Researcher: The target is an SCP2 domain-containing protein from Brevibacillus: MTVQETMAALADKINANPAGLEGLRAVFHFQLKDSGLFQITFSENAVSVVEGGPDEAACILEMSDSNFIKLVRGELNPTMAFMMGKLKVKGDLGLSLKLQSILQKYQ

The starting binder is an antibody Fv: VH: EVQLVQSGAELKKPGESLKISCKASGYRSTNYYIVWVRQMPGEGLEWMGSIYPGNSDTRYSLSFEGRVTFSVDKSTTTAYLQWSSLKVSDSAIYYCARNARVIYARGYKNPWGQGTLVTVSS VL: DIVMTQSPSSLSASVGDRVTITCRASQSVGSYLNWYQQKPGKAPKVLIYAASRLQSGIPSRFSGSGSGSHFTLTISSLQPEDFATYYCQENGSKSRWTFGQGTKVEIK

Here is the predicted structure of the unmutated complex.
């Protein structure tokens, strides 16, 4: 699956059953090595995904395309990836931990 | 909420120059394209080209390359469409729009400006 | 540049009819295709984005399908307010927004 297909599938799962968001309101930017910048927005018990970064992000995650796909599938240990420099986090670290928790619920 | 506000209607003569504006409000991001669209009276929508405010990367459609110039002012979040010498055939409504490609969203979030009517007549 | 071809260019239909409009791209655009409705004197309004996703506030009688280079807009039961011109628009490249020539829908 492509990055775009992976994001769309994740958004489908979340929006079909948004209780796992626990009221999260945040804007994330994903800077992916080959596919570029994506924005994921959590608001009003929903998620949206766009290419680009039209809004300011509280948390920016940088990783390869393949590591993003593995992260969403539960095939990447986020702590290990962060320690090895495969995942970089800028901005609110607490939000990155919340995102990890949310992704686990939808794997 | 993001809005795109375009400058007011223009009445011009052939050969005159013109610069119209499209101002974004409610945000400071430059990570999206601004798109220009022409609609001649009674005709369809025509993509004129796009500009990326972050680095001024510009793409013109083949029909408009060399006929218009796009520019941006990042400090005011304003995009500009400019002609050096207007023709009667430039009479049209000109729209700006924001393009962040939507993969998944409830509520489409790519706003359009209200349009600028340009009338060129002798 | 890319060519977007809509079919038909115009049609007449009665209230309650099923209306189908097609859009073909000269190159694959994946699922990056939008459908717009435009009424005289008004800015275009998005109906469908990402080929098949219904915009919020748009009646469920509108639907979209297709991917790659062949796309369809369907109005399952035409209503009087659906008099308009319909456009497909591709965004297969981040910087490119090519429109089809439009389809004018008129009521008999």
């Amino acid at each position: 699956m492509t990055v775009q297909e992976t994001m769309a599938a994740l958004a489908d799962k979340i929006n079909a059953n948004p209780a796992g968001l626990e009221g999260l309101r945040a804007v994330f930017h994903f800077q992916l090595k080959d596919s570029g910048l994506f924005q994921i927005t959590f608001s009003e018990n929903a998620v949206s995904v766009v290419e680009g970064g039209p809004d300011e992000a509280a948390c920016i995650l940088e990783m390869s395309d393949s590591n993003f796909i593995k992260l969403v599938r539960g095939e990447l240990n986020p702590t290990m990836a962060f320690m090895m420099g495969k995942l970089k986090v800028k901005g609110d670290l607490g939000l990155s931990l919340k995102l990890q928790s949310i992704l686990q619920k939808y794997q | 909420e993001v809005q795109l506000v375009q400058s007011g209607a223009e009445l011009k003569k052939p050969g005159e120059s013109l610069k119209i504006s499209c101002k974004a409000s409610g945000y400071r991001s430059t990570n999206y394209y601004i798109v220009w669209v022409r609609q001649m009276p009674g005709e369809g929508l025509e993509w004129m080209g796009s500009i990326y405010p972050g680095n001024s990367d510009t793409r013109y459609s083949l029909s408009f390359e060399g006929r218009v110039t796009f520019s941006v002012d990042k400090s005011t979040t304003t995009a500009y469409l400019q002609w050096s010498s207007l023709k009667v055939s430039d009479s049209a409504i000109y729209y700006c729009a924001r393009n962040a490609r939507v993969i998944y969203a409830r509520g489409y979030k790519n706003p359009w400006g209200q349009g600028t009517l340009v009338t060129v007549s002798s | 540049d890319i060519v977007m071809t809509q079919s038909p260019s115009s049609l007449s239909a009665s209230v309650g009819d099923r209306v189908t409009i097609t859009c073909r791209a000269s190159q694959s655009v994946g699922s990056y295709l939008n459908w717009y409705q435009q009424k005289p004197g008004k800015a275009p309004k998005v109906l469908i984005y990402a080929a098949s996703r219904l915009q919020s506030g748009i009646p469920s009688r509108f639907s979209g399908s297709g991917s790659g280079s062949h796309f369809t807009l369907t109005i399952s039961s035409l209503q009087p307010e659906d008099f308009a011109t319909y456009y497909c628009q591709e965004n297969g490249s981040k910087s490119r927004w090519t429109f089809g020539q439009g389809t004018k829908v008129e009521i008999k």

How does it sit on the target?

Modeller: All structures and outcomes here are computed predictions, with no laboratory measurement behind them. H: and L: mark the binder's heavy and light chains, each numbered sequentially, and target residues have no prefix.

CDR-H3 runs along a target strand, pairing its backbone with Val49 and Glu51, and reaches the helix bearing Ala8, Ala11 and Asp12. CDR-H1 rests against the loop from Gly53 to Asp55, while the light chain contacts Glu51 and Asp12.

Researcher: With that as the parent sequence, what do H:Tyr27Phe, H:Ser29Asn, H:Val102Ser and H:Ile103Ala do together?

Modeller: H:Tyr27 grazes Pro54, H:Ser29 hydrogen-bonds to the Gly53 backbone, H:Val102 touches Val50, and H:Ile103 nestles among Ala8, Phe38, Val49 and Glu51. Predicted binding is greatly reduced, and no reliable pose emerges. Lost hydrophobic packing along the strand is a plausible cause, though no mutation is isolated.

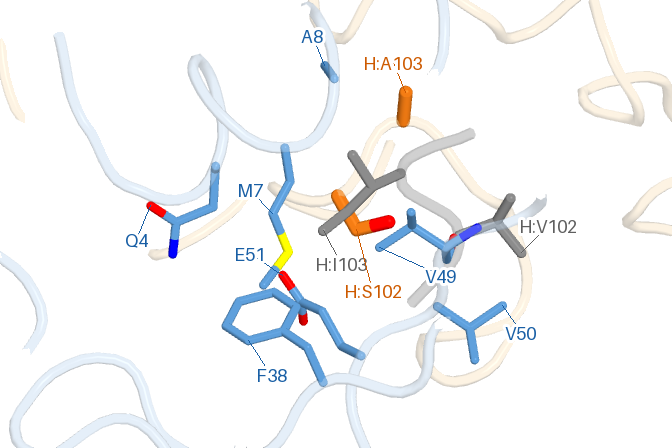
H:Ile103Ala and H:Val102Ser, with old side chains gray, new ones orange, and target residues, including Phe38, Val49 and Val50, blue. In every panel, a dashed line is a polar contact in that particular model; the text counts only contacts that most of the models share.

Researcher: What about H:Ile103Phe with H:Ala105Tyr?

Modeller: The isoleucine occupies that patch by Phe38, and H:Ala105 only brushes Ser48. Predicted affinity falls sharply. The binder cannot be placed with confidence, perhaps because one or both rings crowd the paired strands.

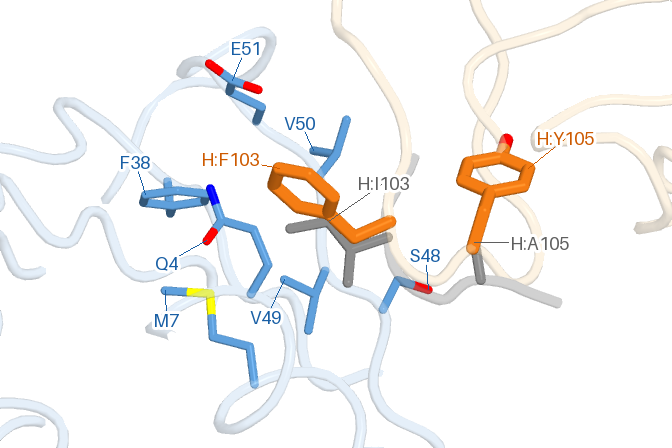
H:Ile103Phe and H:Ala105Tyr beside target Phe38, Ser48 and Val49.

Researcher: And H:Ile103Pro with H:Tyr104Glu?

Modeller: Both original residues make backbone hydrogen bonds with Val49, and H:Tyr104 also lies against Ala11, Asp12 and Asn15, hydrogen-bonding to Asp12. Predicted binding is severely reduced, leaving no dependable pose. Proline lacks the backbone NH used in strand pairing, and glutamate could repel Asp12, so either might be responsible.

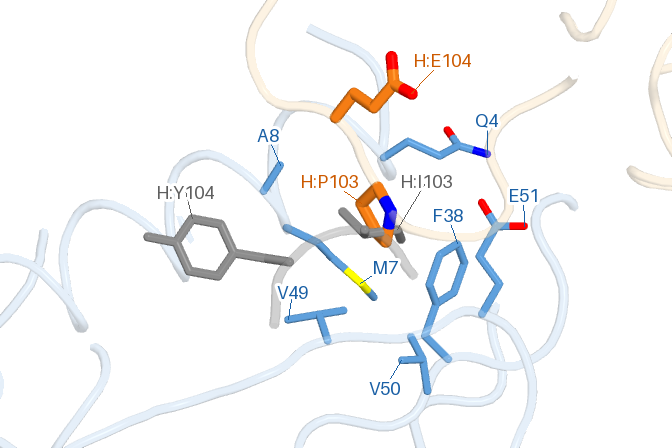
H:Ile103Pro and H:Tyr104Glu with target Ala8, Phe38 and Val49.

Researcher: How does H:Asn31Gly with H:Arg101Glu fare?

Modeller: H:Asn31 touches Leu37 and pairs its backbone with Gly53, while H:Arg101 holds Glu51 through a backbone hydrogen bond and a salt bridge. Predicted affinity falls steeply. The new arrangement is uncertain, but placing an acid opposite Glu51 probably turns attraction into repulsion, and glycine may loosen CDR-H1.

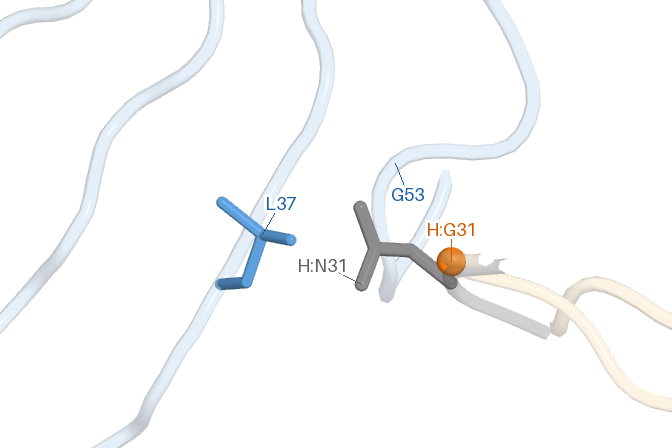
H:Asn31Gly near target Leu37 and Gly53.

Researcher: What does H:Arg98Val do alone?

Modeller: H:Arg98 leans on Pro54 from the base of CDR-H3. Predicted binding is greatly reduced, with no convincing pose. Valine may be too short to reach the target loop or to support the shape of CDR-H3.

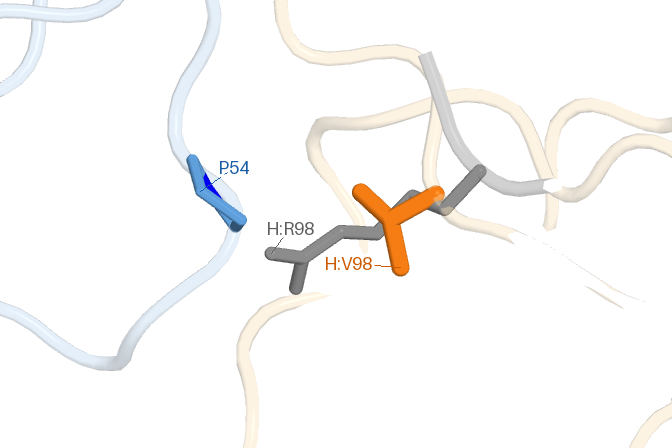
H:Arg98Val beside target Pro54.

Researcher: What about H:Arg28Val, H:Ala100Ile, H:Tyr104Val and H:Arg106Lys?

Modeller: Neither arginine has a lasting target contact. H:Ala100 touches Val50 and Pro54, and H:Tyr104 lies against the helix. Predicted binding is improved, and this variant becomes the parent sequence.

H:Ile100 keeps the same partners, possibly covering them more fully. H:Val104 gives up the Asp12 bond but sits against Ala8 and Ala11, still paired with Val49, and H:Asn31 gains a hydrogen bond to the Gly53 backbone. A closer hydrophobic fit may explain the gain, but the credit belongs to the set.

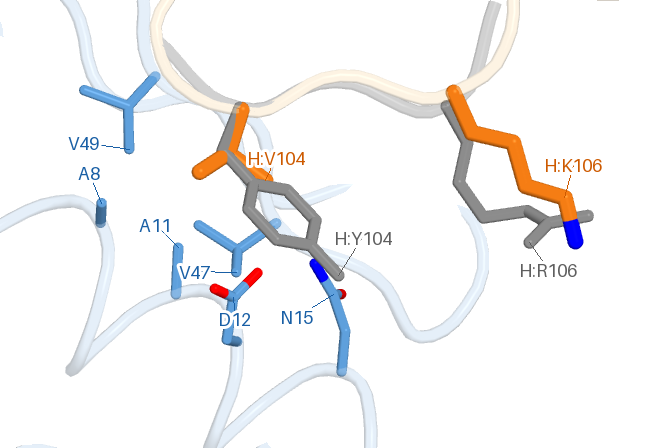
H:Tyr104Val and H:Arg106Lys with target Ala8, Ala11, Asp12 and Asn15.

Researcher: From there, what follows from H:Val28Asn and L:Gly92Phe?

Modeller: Neither original residue contacts the target consistently. Predicted affinity rises, and both mutations are carried forward. H:Asn28 merely grazes Glu56, and L:Phe92 finds no regular partner. Elsewhere, H:Lys106 meets Asn15, H:Tyr108 touches Ser48 and hydrogen-bonds to Asp55, and H:Asn31 loses its recently gained bond. The benefit may be indirect, through the way CDR-H3 settles.

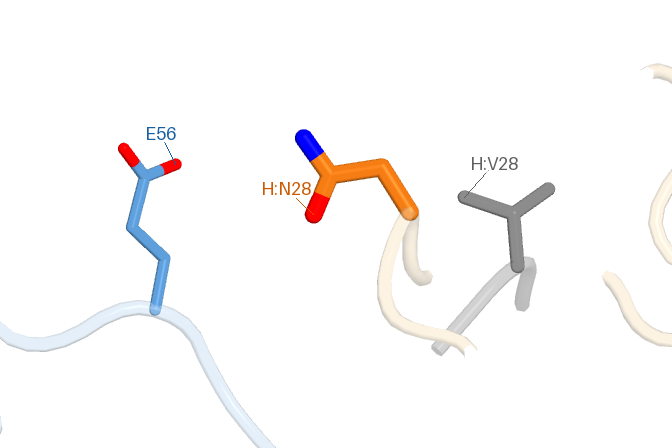
H:Val28Asn near target Glu56.

Researcher: And L:Arg53Gln?

Modeller: L:Arg53 forms a salt bridge with Asp12. Predicted binding is improved, so glutamine joins the parent sequence. It has no persistent target contact, and the contacts do not explain the gain. An exposed salt bridge can contribute little once the costs of shedding water and fixing a long side chain are paid.

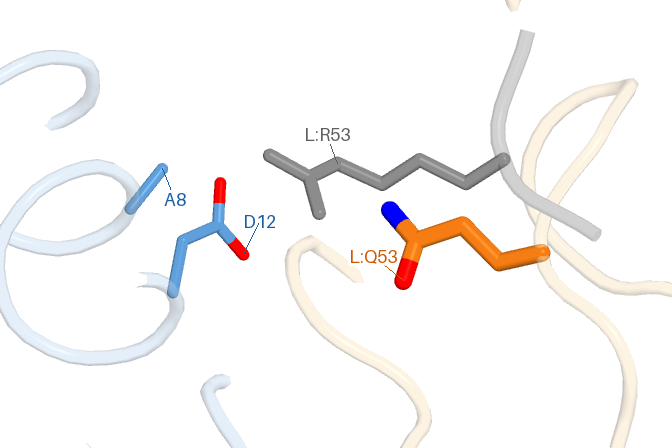
L:Arg53Gln with target Ala8 and Asp12.

Researcher: What happens with H:Val104Tyr and H:Gly107Asn?

Modeller: H:Val104 rests against Ala8, Ala11 and Val49, and H:Gly107 skims Ala46. Predicted affinity falls sharply. Tyrosine recovers its earlier helix contacts, including the Asp12 bond, but H:Asn107 has no stable partner and H:Tyr108 leaves Ser48. The ring may fit less well than valine, or the loop may need glycine's flexibility.

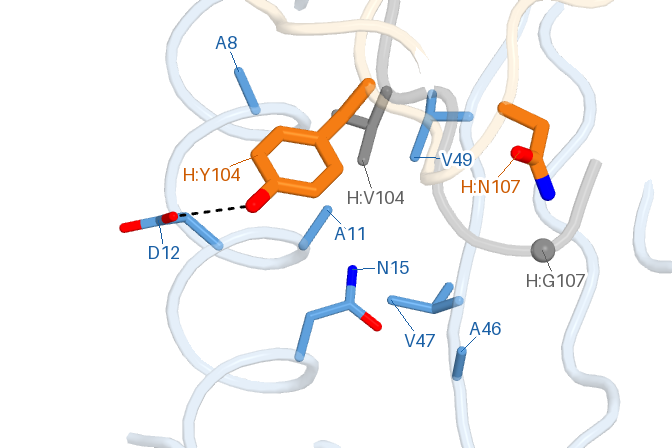
H:Val104Tyr and H:Gly107Asn with target Ala11, Asp12, Asn15 and Ala46.

Researcher: How about L:Tyr32Phe?

Modeller: L:Tyr32 hydrogen-bonds to Glu51. The mutation greatly reduces predicted binding. Phenylalanine makes no lasting contact, and H:Arg98 loses a bond it makes to the Pro54 backbone in the parent sequence. Since only a hydroxyl is removed, its bond to Glu51 probably helps position the binder.

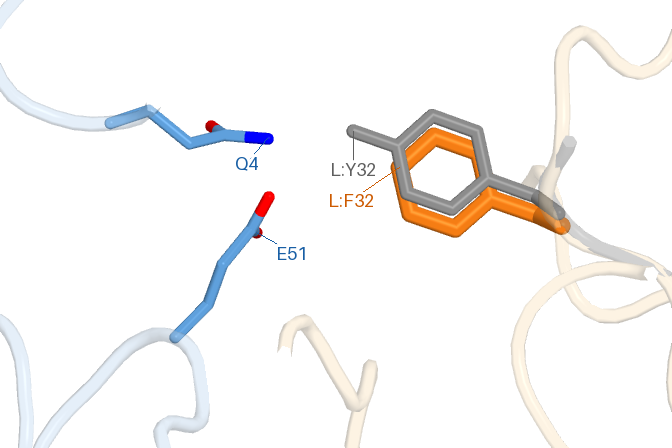
L:Tyr32Phe near target Gln4 and Glu51.

Researcher: What do H:Ile100Trp and H:Val104Lys give?

Modeller: H:Ile100 covers Val50 and Pro54, while H:Val104 faces the helix alanines. There is a large fall in predicted affinity. Tryptophan keeps the same partners and lysine adds a salt bridge to Asp12, but H:Ser29 and H:Tyr32 lose contacts with the target loop. The bulky ring may displace CDR-H1, although lysine could also be at fault.

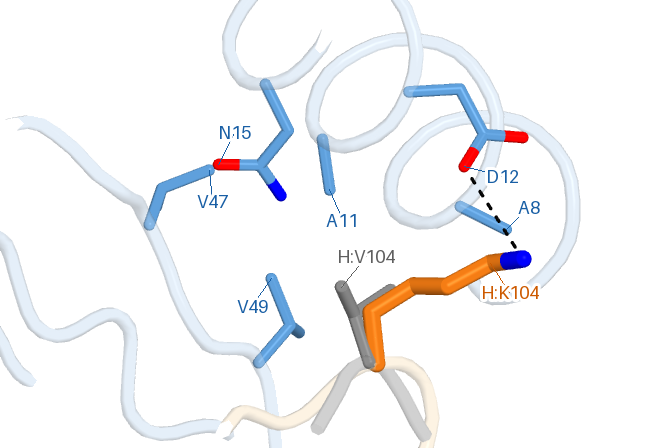
H:Val104Lys beside target Ala8, Ala11 and Asp12.

Researcher: And H:Tyr27His?

Modeller: In the parent sequence, H:Tyr27 lies against Glu56. Predicted binding is strongly reduced. Histidine only brushes Pro54 and Asp55. H:Asn31 and H:Ile103 gain contacts, but H:Arg98 loses its Pro54 bond and its salt bridge to Asp55, and H:Val102 leaves Val50. The larger tyrosine may brace this end of the interface.

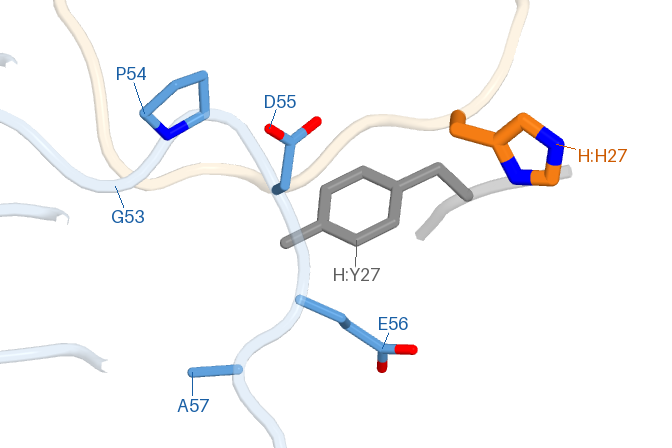
H:Tyr27His with target Pro54, Asp55 and Glu56.

Researcher: What about combining H:Ile100Val, H:Val104Phe, H:Tyr108Val and L:Gln53Arg?

Modeller: H:Ile100 and H:Val104 make their hydrophobic contacts, H:Tyr108 spans Ser48 and Val50 while hydrogen-bonding to Asp55, and L:Gln53 has no regular target partner. Predicted affinity falls a long way. H:Val100 retains Val50 and Pro54, H:Phe104 meets Ala11, Asp12 and Asn15, and L:Arg53 bridges to Asp12 again, but H:Val108 loses the tyrosine's contacts. That loss probably contributes, as may undoing the favorable glutamine mutation.

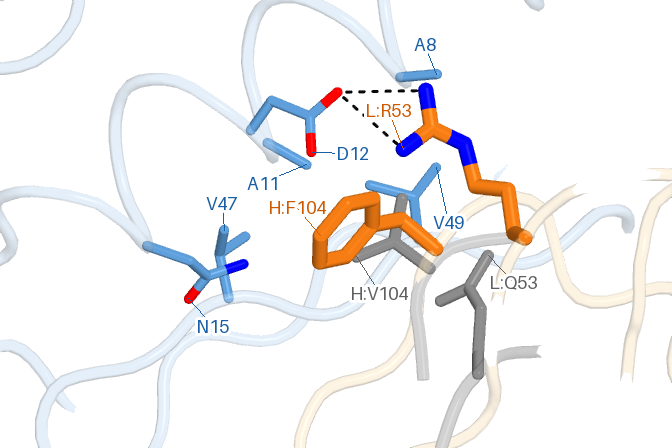
H:Val104Phe and L:Gln53Arg with target Ala11, Asp12 and Asn15.

Researcher: How does H:Tyr108Arg fare by itself?

Modeller: It replaces the same tyrosine, which touches Ser48, Val50 and Asp55. Predicted binding is greatly reduced. Arginine still lies against Ser48 and Val50 and forms a salt bridge with Asp55, so the contacts alone do not account for this. A rigid, flat ring may cover the strand better than either flexible arginine or short valine.

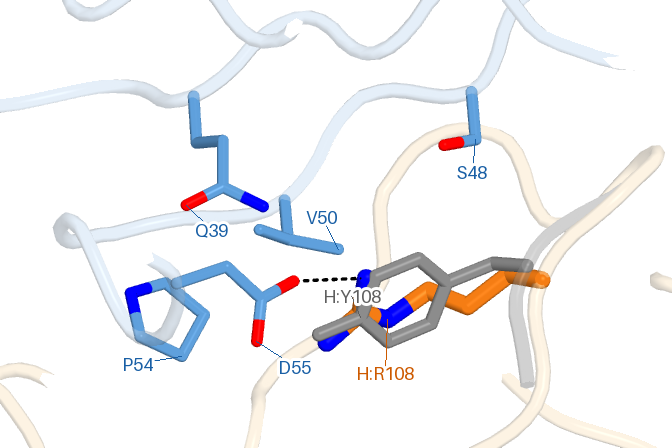
H:Tyr108Arg beside target Ser48, Val50 and Asp55.

Researcher: And H:Arg98Pro with L:Lys94Tyr?

Modeller: H:Arg98 bonds to the Pro54 backbone and bridges to Asp55, whereas L:Lys94 has no persistent target contact. Predicted affinity falls steeply. L:Tyr94 gains a hydrogen bond to Glu51, but proline loses the arginine's contacts, and H:Ser29 and H:Tyr108 lose bonds to the target loop. Given the earlier valine variant at this position, removing arginine is the likelier cause.

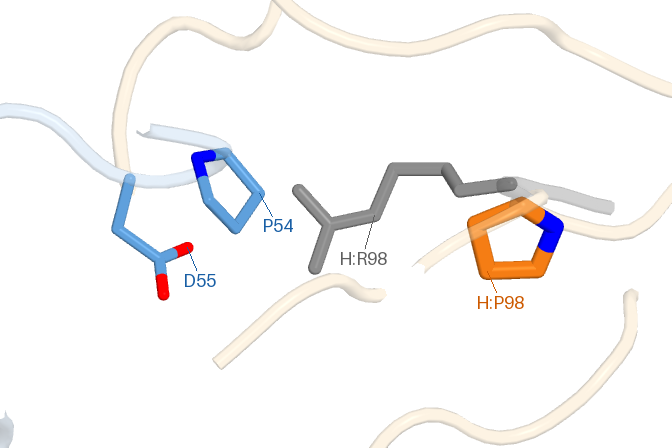
H:Arg98Pro near target Pro54 and Asp55.

Researcher: Which design comes out best overall?

Modeller: It is the variant carrying H:Arg28Asn, H:Ala100Ile, H:Tyr104Val, H:Arg106Lys, L:Arg53Gln and L:Gly92Phe relative to the start, and its predicted binding is greatly improved.

Its sequence is: VH: EVQLVQSGAELKKPGESLKISCKASGYNSTNYYIVWVRQMPGEGLEWMGSIYPGNSDTRYSLSFEGRVTFSVDKSTTTAYLQWSSLKVSDSAIYYCARNIRVIVAKGYKNPWGQGTLVTVSS VL: DIVMTQSPSSLSASVGDRVTITCRASQSVGSYLNWYQQKPGKAPKVLIYAASQLQSGIPSRFSGSGSGSHFTLTISSLQPEDFATYYCQENFSKSRWTFGQGTKVEIK

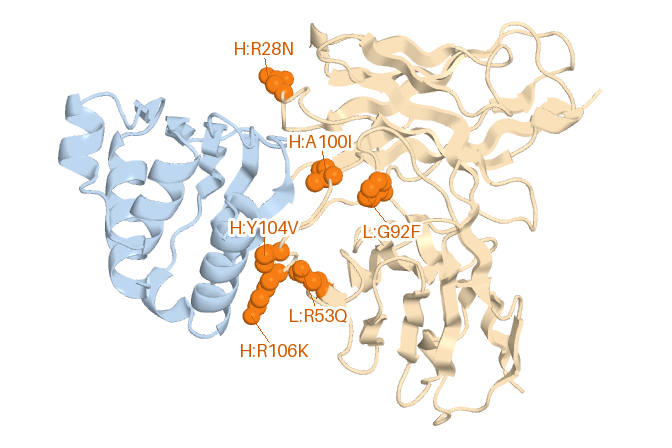
The final complex, with the target pale blue, the binder pale orange, and side chains that differ from the start as orange spheres.

Researcher: So what does this target want from a binder?

Modeller: The predictions favor a CDR-H3 that pairs its backbone with Val49 and Glu51 and presents medium-sized, branched hydrophobic side chains: H:Ile100 and H:Val102 over Val50, H:Ile103 by Phe38, and H:Val104 against the helix alanines. These preferences are inferred from combined mutations, as is the value of H:Arg101 opposite Glu51.

Single mutations give firmer support to H:Arg98 at Pro54 and Asp55, the ring of H:Tyr27 against Glu56, the ring of H:Tyr108 across Ser48 and Val50, and the hydroxyl of L:Tyr32 at Glu51. They also favor neutral L:Gln53 over arginine.

The predictions argue against variants that replace H:Ile103 with alanine, phenylalanine or proline, or H:Val104 with an aromatic or charged residue. They give no reason to chase Asp12 either: every variant that adds a bond to it has lower predicted affinity, and the best design does without one.